Designing a nanobody against a Kingella HEPN domain protein

The target is a HEPN domain-containing protein from Kingella, or possibly one domain of it: MAAMNARDFLDYAQKQTGQSEAADRSAASRAYYAVYHACLDYAMVQGFDFSPFLHGGYHSQLIRFYTEHGNRQYRAIGKTLKQMRDCRVMADYALEAPFPVARAHNQIRQAVALLGTLEKLAAG

The starting binder is a nanobody, a single antibody variable domain: QVQLQESGGGLVQAGGSLRLSCVASGRTISGFLMVWFRQAPGKERKFVAAIRGDKTGYAESVKGRFTISRDNAKNTVHLQMNSLKPEDTAVYYCHSYDFGRDQDYWGKGTQVTVSS

Backbone model:
């Protein structure tokens, strides 16, 4: 069965922010995964060449596919995706660092903008 | 824990077809990234095809000849290989990646040999 689309998920994640720091961190982490999967799906259609043994795993490989592309819209996606991955790492693992709700809000805003760029690439 | 088991390899003449299967056990793979890699003698493993949900991707060398698909009811991924060339000779490995747990799983591989 089809899962919730990325935009519906982000709308839901936005509504959960402000409930607690745990909820904010969860929203930031989940926002990253929603756009990561959208970026991966698009990259797969565009000939993304997976490598099983490169350092940094599939997250870094995907980000590099975008950041090293000749098309500047791809590079913008890659830059945003990298920033969002860093935020997700903070959200998931830096439990002693502060995580203000504004960080979750910014993460979701970046996710929405990134999806918009992907939609433009897919259309044209 | 996920275990992957490939089948369907064998010897085939150039121009022929084979269908590989990768059966997963342990967990449902319907939401996972599933990838076929291949390793030719003396070479590194290289990407062949990938599927996540209903999205697919292919290495340039196999586009138009190979088709990846999945059967969620059987927890199985298939690779239909048509118009086979001697260059397709390799051990084919099924690979699964669980993003939620950041875990990857590998099958043991199945040999495909394409004779000219």
């Amino acid at each position: 069965m089809a899962a919730m689309n990325a935009r519906d998920f982000l709308d839901y994640a936005q509504k959960q922010t402000g409930q607690s720091e745990a909820a904010d961190r969860s929203a930031a982490s989940r926002a990253y995964y929603a756009v990561y999967h959208a970026c991966l799906d698009y990259a797969m259609v565009q000939g993304f060449d997976f490598s099983p043994f490169l350092h940094g795993g599939y997250h870094s490989q995907l980000i590099r596919f975008y950041t090293e592309h000749g098309n500047r819209q791809y590079r913008a996606i890659g830059k945003t995706l990298k920033q969002m991955r860093d935020c997700r790492v903070m959200a998931d693992y830096a439990l002693e660092a502060p995580f203000p709700v504004a960080r979750a809000h910014n993460q979701i805003r970046q996710a929405v903008a990134l999806l918009g760029t992907l939609e433009k690439l897919a259309a044209g | 824990q996920v275990q992957l088991q490939e089948s369907g390899g064998g010897l085939v003449q150039a121009g022929g077809s084979l269908r590989l299967s990768c059966v997963a056990s342990g967990r449902t793979i319907s939401g996972f990234l599933m990838v076929w890699f291949r390793q030719a003698p003396g070479k590194e493993r290289k990407f062949v095809a990938a599927i996540r949900g209903d999205k697919t991707g292919y290495a340039e060398s196999v586009k138009g000849r190979f088709t990846i698909s999945r059967d969620n009811a059987k927890n199985t991924v298939h690779l239909q290989m048509n118009s086979l060339k001697p260059e397709d000779t390799a051990v084919y490995y099924c690979h699964s990646y669980d993003f939620g747990r950041d875990q990857d799983y590998w099958g043991k591989g199945t040999q495909v040999t394409v004779s000219s």

Residues are numbered sequentially along each chain, not by an antibody scheme. All structures and binding effects here are inferred by computation rather than observed in experiments.

The site is mostly helical. It offers the target's aromatic Y36, H37 and Y58, its hydrophobic L40 and M44, the acidic D41, and a loop bearing F50. In the starting model, binder L33 in CDR1, the first recognition loop, rests against target L40, F50 and Y58. In CDR2, binder R52 lies against target H37 and forms a salt bridge with D41. In CDR3, binder H95 and Y97 meet target Y58, while binder F99 covers target Y36, H37 and L40. The nanobody's framework adds F37, F47 and W106 along the target stretch from D49 to P52.

Each design is made from, and compared with, the best one so far, which we call the template.

We begin with G100D. As long as it is included, the binder is predicted to outbind the starting design. Glycine at this CDR3 position has no lasting contact, and the aspartate only grazes target Y33, but the neighboring binder F99 now settles against that tyrosine. The benefit may be indirect, since replacing a flexible glycine can steady a loop. This design becomes the template.

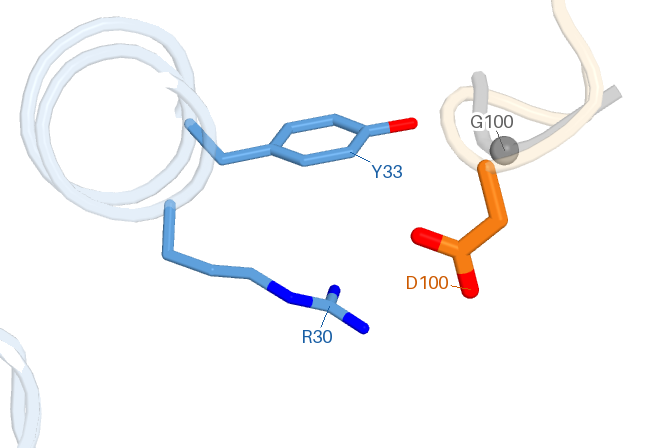
G100D beside target R30 and Y33, with the old residue in gray, the new one in orange and the target's residues in blue. The close-ups each come from a single predicted structure, whose polar contacts are dashed; some don't hold up in repeat predictions, and the text doesn't count them.

If the binder undergoes D102G, the complex is expected to form less readily. Binder D102 brushes target H59. Glycine gives up that touch, and binder F99 loses target Y33 again. Plausibly the added glycine loosens CDR3, so even a side chain with little direct contact can be useful. We keep D102.

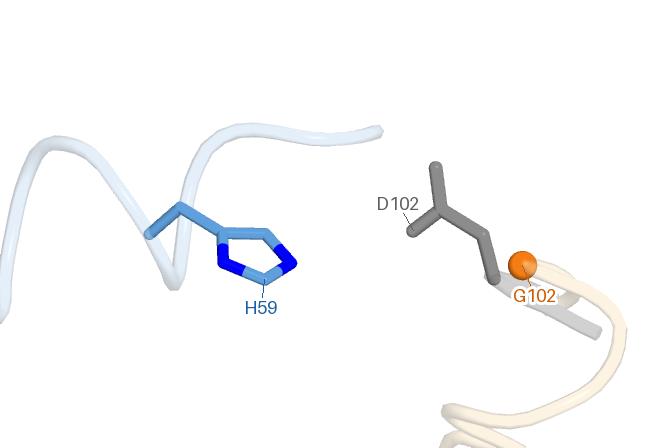
D102G, shown with target H59.

For L33S, the computed effect on binding is strongly unfavorable. The leucine sits among target L40, F50 and Y58, whereas the serine variant cannot be placed reliably on the target. A small polar side chain presumably leaves this hydrophobic patch poorly covered. The template stands.

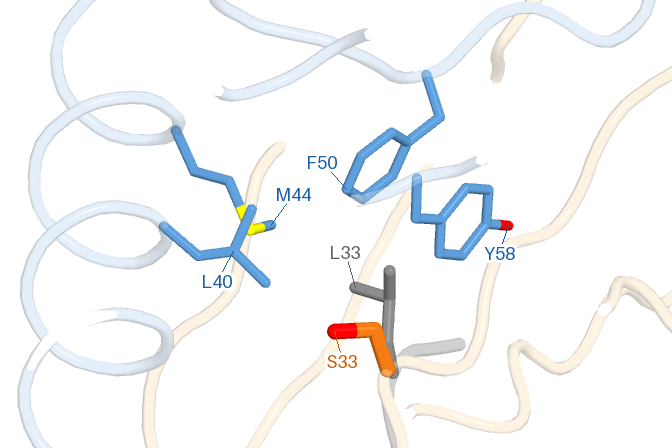
L33S among target L40, M44, F50 and Y58.

The R52T variant loses much of its predicted affinity. Arginine reaches past target H37 to pair with D41, and with threonine no dependable model of the complex emerges. Threonine is short and neutral, so it probably supplies neither the packing nor the charge. R52 stays.

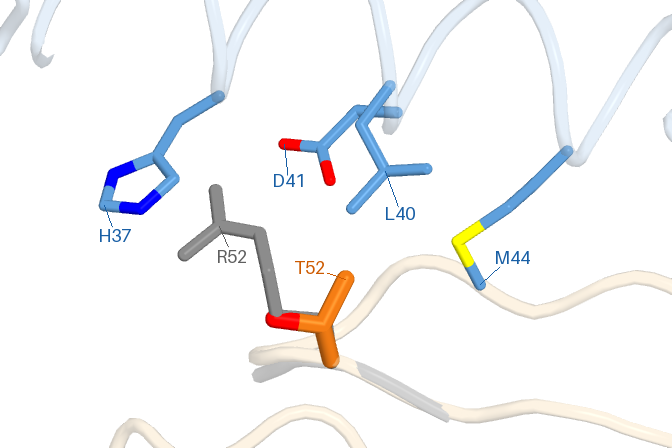
R52T laid onto the template's pose, with target H37, L40, D41 and M44.

L33F+R101Y+D104G likely favors complex formation, according to the modelling. Binder F33 keeps target L40 and F50 and exchanges Y58 for M44 and F53. Binder position 101 stays out of contact, and G104 only skims target Y58. The framework shifts too: binder F47 gains a backbone hydrogen bond to target S51, and binder F37 moves from target P52 to L54. A larger ring filling the hydrophobic patch is a tempting explanation, but the mutations arrive together and none can take the credit. All three enter the template.

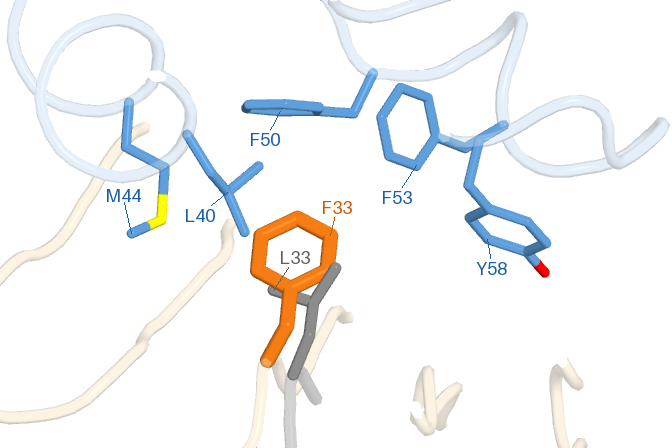
L33F with target L40, M44, F50, F53 and Y58.

With F33L+R52K included, the binder is expected to track the template closely. Leucine holds target F50 and F53 but releases L40 and M44. The lysine takes up those very residues, keeps the salt bridge to target D41 and adds a hydrogen bond to H37. One side chain seems to cover the surface the other vacates. With no clear gain, the template retains F33 and R52.

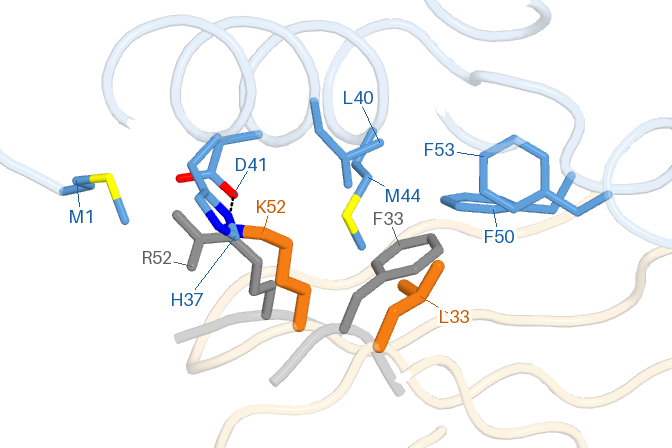
F33L+R52K with target H37, L40, D41, M44, F50 and F53.

If the binder takes on F99N, the modelled complex forms less readily. In the template, F99 nestles among target Y32, Y33, Y36, H37 and H59. Asparagine hydrogen-bonds to target Y36 but reaches only that residue and H37, and binder Y97 loses its hydrogen bond to target H59. A new polar bond apparently does not repay the loss of broad ring packing. We keep F99.

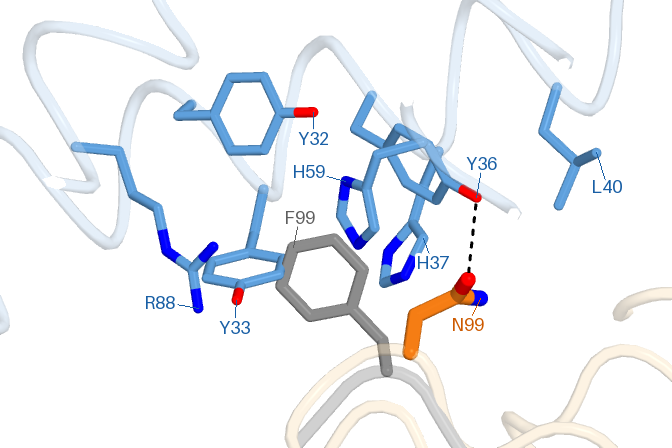
F99N surrounded by target Y32, Y33, Y36, H37 and H59.

For R52K+G104A, the predicted effect on binding is unfavorable. Lysine still pairs with target D41, while alanine loses the glycine's faint contact with target Y58. Elsewhere, binder A50, Y97 and F99 lose their respective contacts with target M44, H59 and Y32. This design alone cannot tell us which mutation is responsible, and neither is adopted.

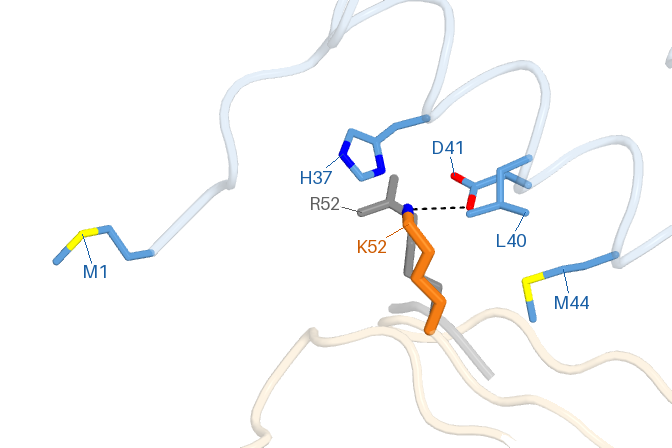
R52K near target H37, L40, D41 and M44.

The variant with R52K alone also loses affinity in the prediction. Locally, lysine looks good: it keeps the bridge to target D41, hydrogen-bonds to H37 and lies along L40 and M44. Yet binder A50, Y97 and F99 suffer the same losses as in the previous design, so those do not require G104A. Lysine may seat the nanobody a little differently. Since it comes out even when paired with L33, its cost seems to depend on its neighbor. The template is unchanged.

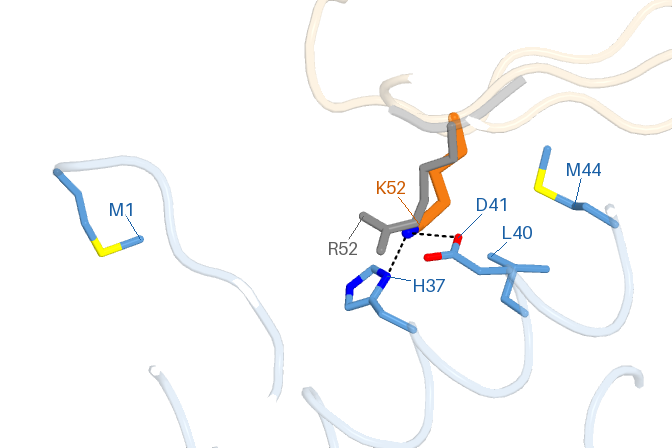
R52K with target M1, H37, L40, D41 and M44.

I51F+H95M is predicted to disfavor complex formation strongly. Binder I51 only grazes target M44, whereas binder H95 both leans on target Y58 and hydrogen-bonds to it. The variant has no trustworthy bound arrangement. Methionine cannot reproduce the histidine's hydrogen bonding, and a bulky ring at 51 could distort CDR2, so either might be the cause. Both are dropped.

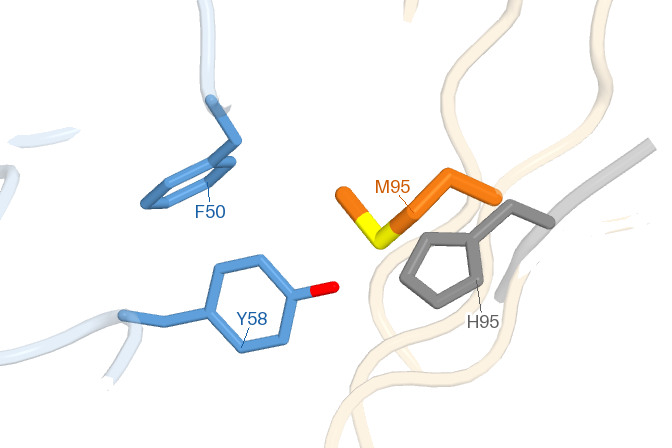
H95M next to target F50 and Y58.

As long as R52Y is present, the binder is expected to fall far short of the template. The arginine's contacts with target H37 and D41 give way to an uncertain placement of the whole nanobody. Tyrosine is large but cannot form a salt bridge, which suggests that bulk is no substitute for positive charge here. R52 remains.

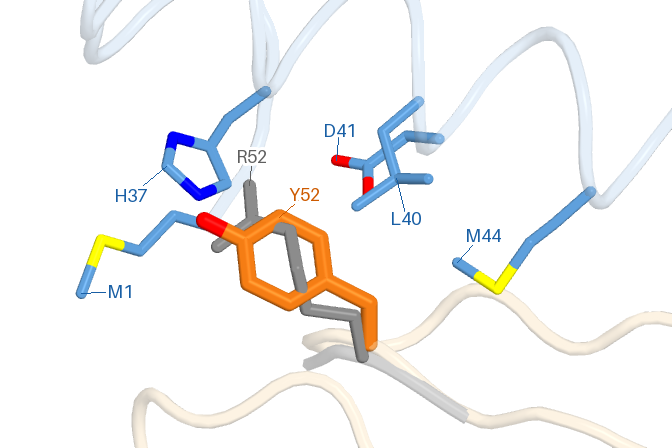
R52Y superposed on the template's pose, beside target H37, L40, D41 and M44.

If the binder undergoes F33H+I51Y, the complex is predicted to form far less readily. The modelling finds no convincing fit, so we can reason only from the old contacts. Histidine brings polar nitrogens to where phenylalanine meets target L40, M44, F50 and F53, and binder position 51 again receives a large ring. Their effects cannot be separated, and neither is carried forward.

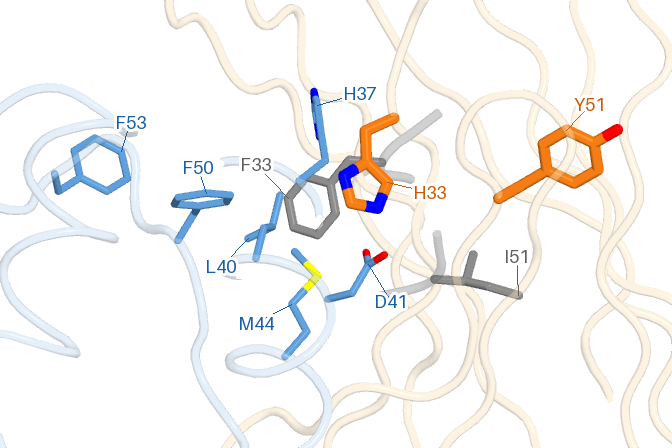
F33H+I51Y with target L40, M44, F50 and F53.

For R52T, now made on the current template, the computed effect is again strongly unfavorable. Once more the nanobody has no reliable position on the target. The mutations acquired in the meantime apparently cannot make up for losing the reach to target H37 and D41. The template stands.

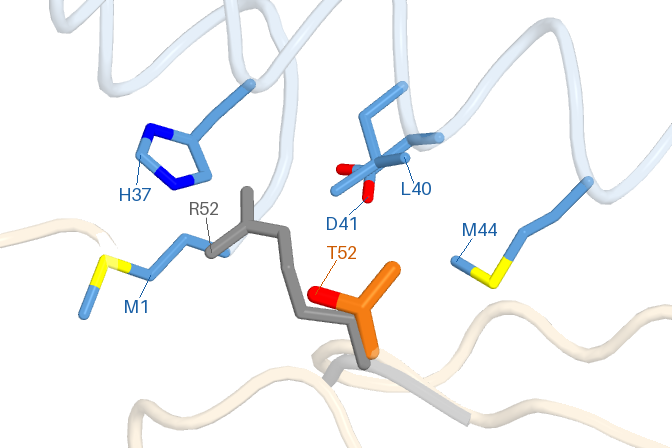
R52T placed on the template's pose, with target H37, L40, D41 and M44.

The R52K+G53F+Y97R variant loses a great deal of predicted affinity. Lysine preserves the salt bridge, and binder position 53 makes no lasting contact before or after. Binder Y97 lies against target Y36 and Y58 and hydrogen-bonds to H59, but arginine retains only Y58. Binder F99 also loses target Y32 and Y33. A flexible, charged side chain may suit this aromatic surface poorly, though R52K carries its own cost and G53F could strain CDR2. None is kept.

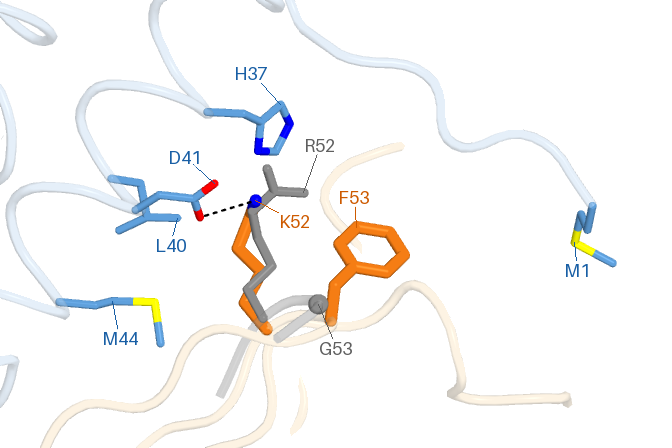
R52K+G53F near target H37, L40, D41 and M44.

F33I likely disfavors complex formation, by the computed comparison. Isoleucine touches target L40 and F50 but misses M44 and F53. Binder V35 and A50 close in on target F50, while binder A50, Y97 and F99 lose their contacts with target M44, H59 and Y32. Isoleucine is thoroughly hydrophobic, so reach and shape appear to matter as well. We keep F33.

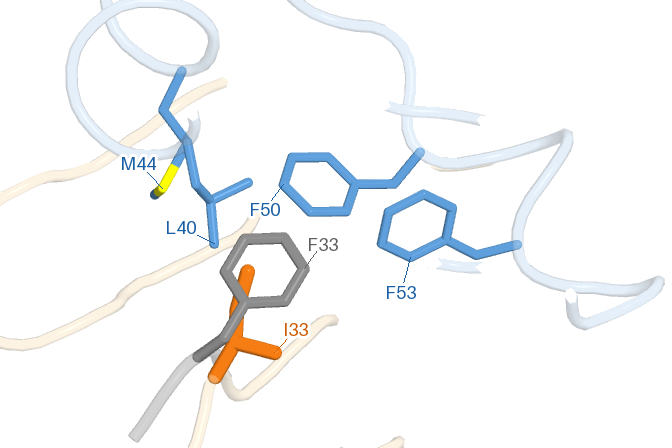
F33I among target L40, M44, F50 and F53.

With V35L+Y97F included, the binder is predicted to outbind the template. Binder L35 reaches target F50, with which the shorter valine has no stable contact. Binder F97 gives up the hydrogen bond to target H59, keeps Y36 and Y58, and adds F53. In the framework, F37 also gains target F53, and binder E44 meets target L54 and hydrogen-bonds to H55. Fuller hydrophobic packing seems to outweigh the lost bond, although we cannot apportion the gain. The pair joins the template.

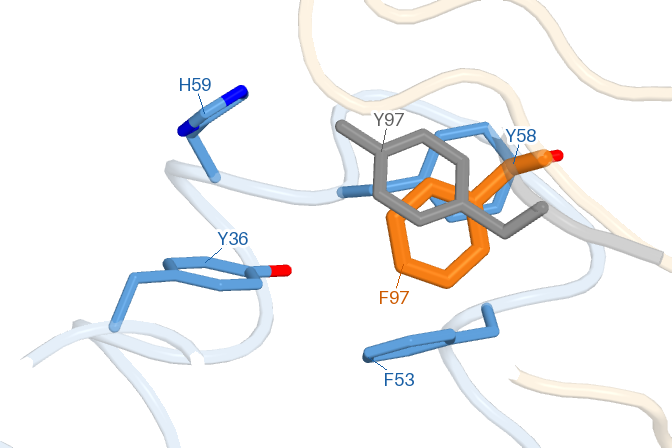
Y97F with target Y36, F53, Y58 and H59.

If the binder undergoes M34S+F97Y, the complex is expected to form far less readily. The restored tyrosine touches only target Y58, without recovering its bond to H59, and the newly gained contacts of binder F37 and E44 disappear. Binder position 34 has no stable target contact in either form. It usually points into a nanobody's core, so serine may weaken the support for CDR1. Tyrosine serves adequately at 97 in earlier templates, and the contacts alone do not explain so large a drop. Both mutations are discarded.

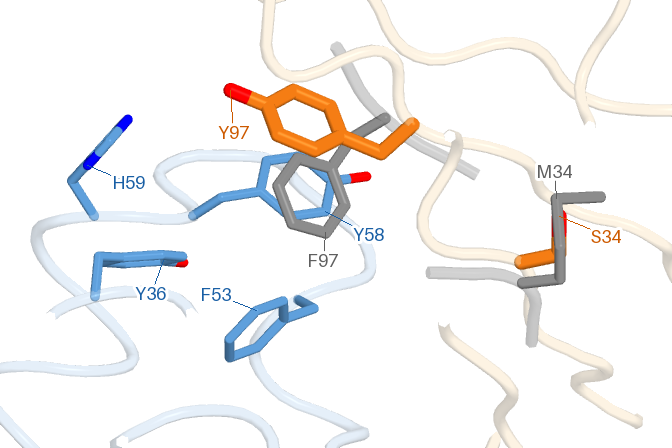
M34S+F97Y with target Y36, F53, Y58 and H59.

The best design overall carries L33F+V35L+Y97F+G100D+R101Y+D104G. Its interface is modelled with confidence, and it is predicted to bind far better than the start.

Its sequence is: QVQLQESGGGLVQAGGSLRLSCVASGRTISGFFMLWFRQAPGKERKFVAAIRGDKTGYAESVKGRFTISRDNAKNTVHLQMNSLKPEDTAVYYCHSFDFDYDQGYWGKGTQVTVSS

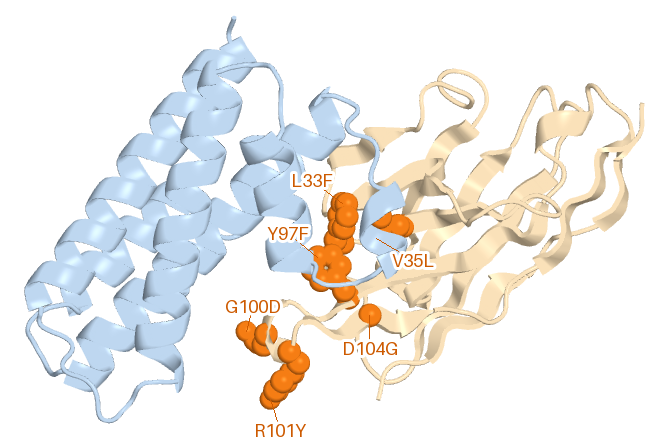
The whole final complex, with the target in pale blue, the binder in pale orange and the side chains that differ from the start as orange spheres.

What does this target want from a binder? The predictions favor broad hydrophobic cover over its L40, M44, F50 and F53, supplied by phenylalanine at binder position 33 and by L35 and F97, which are supported as a pair. They favor an aromatic ring at binder position 99 among the target's tyrosines and histidines, and a long, positive side chain at 52, preferably arginine, facing target D41. In CDR3, aspartate is preferred to glycine at both 100 and 102. In the final model, the former makes a backbone hydrogen bond to target R88 and the latter bonds to the backbone of target Y58. The best design also keeps binder H95 against target Y58, and framework F37, E44, F47 and W106 along the target stretch from D49 to H55.

The predictions argue against a neutral residue at binder position 52, serine or isoleucine at 33, and a small polar residue at 99. Large rings at 51, histidine at 33, arginine at 97 and replacements of M34, G53 or H95 in the binder also deserve caution, though the evidence against them comes only from combined mutations.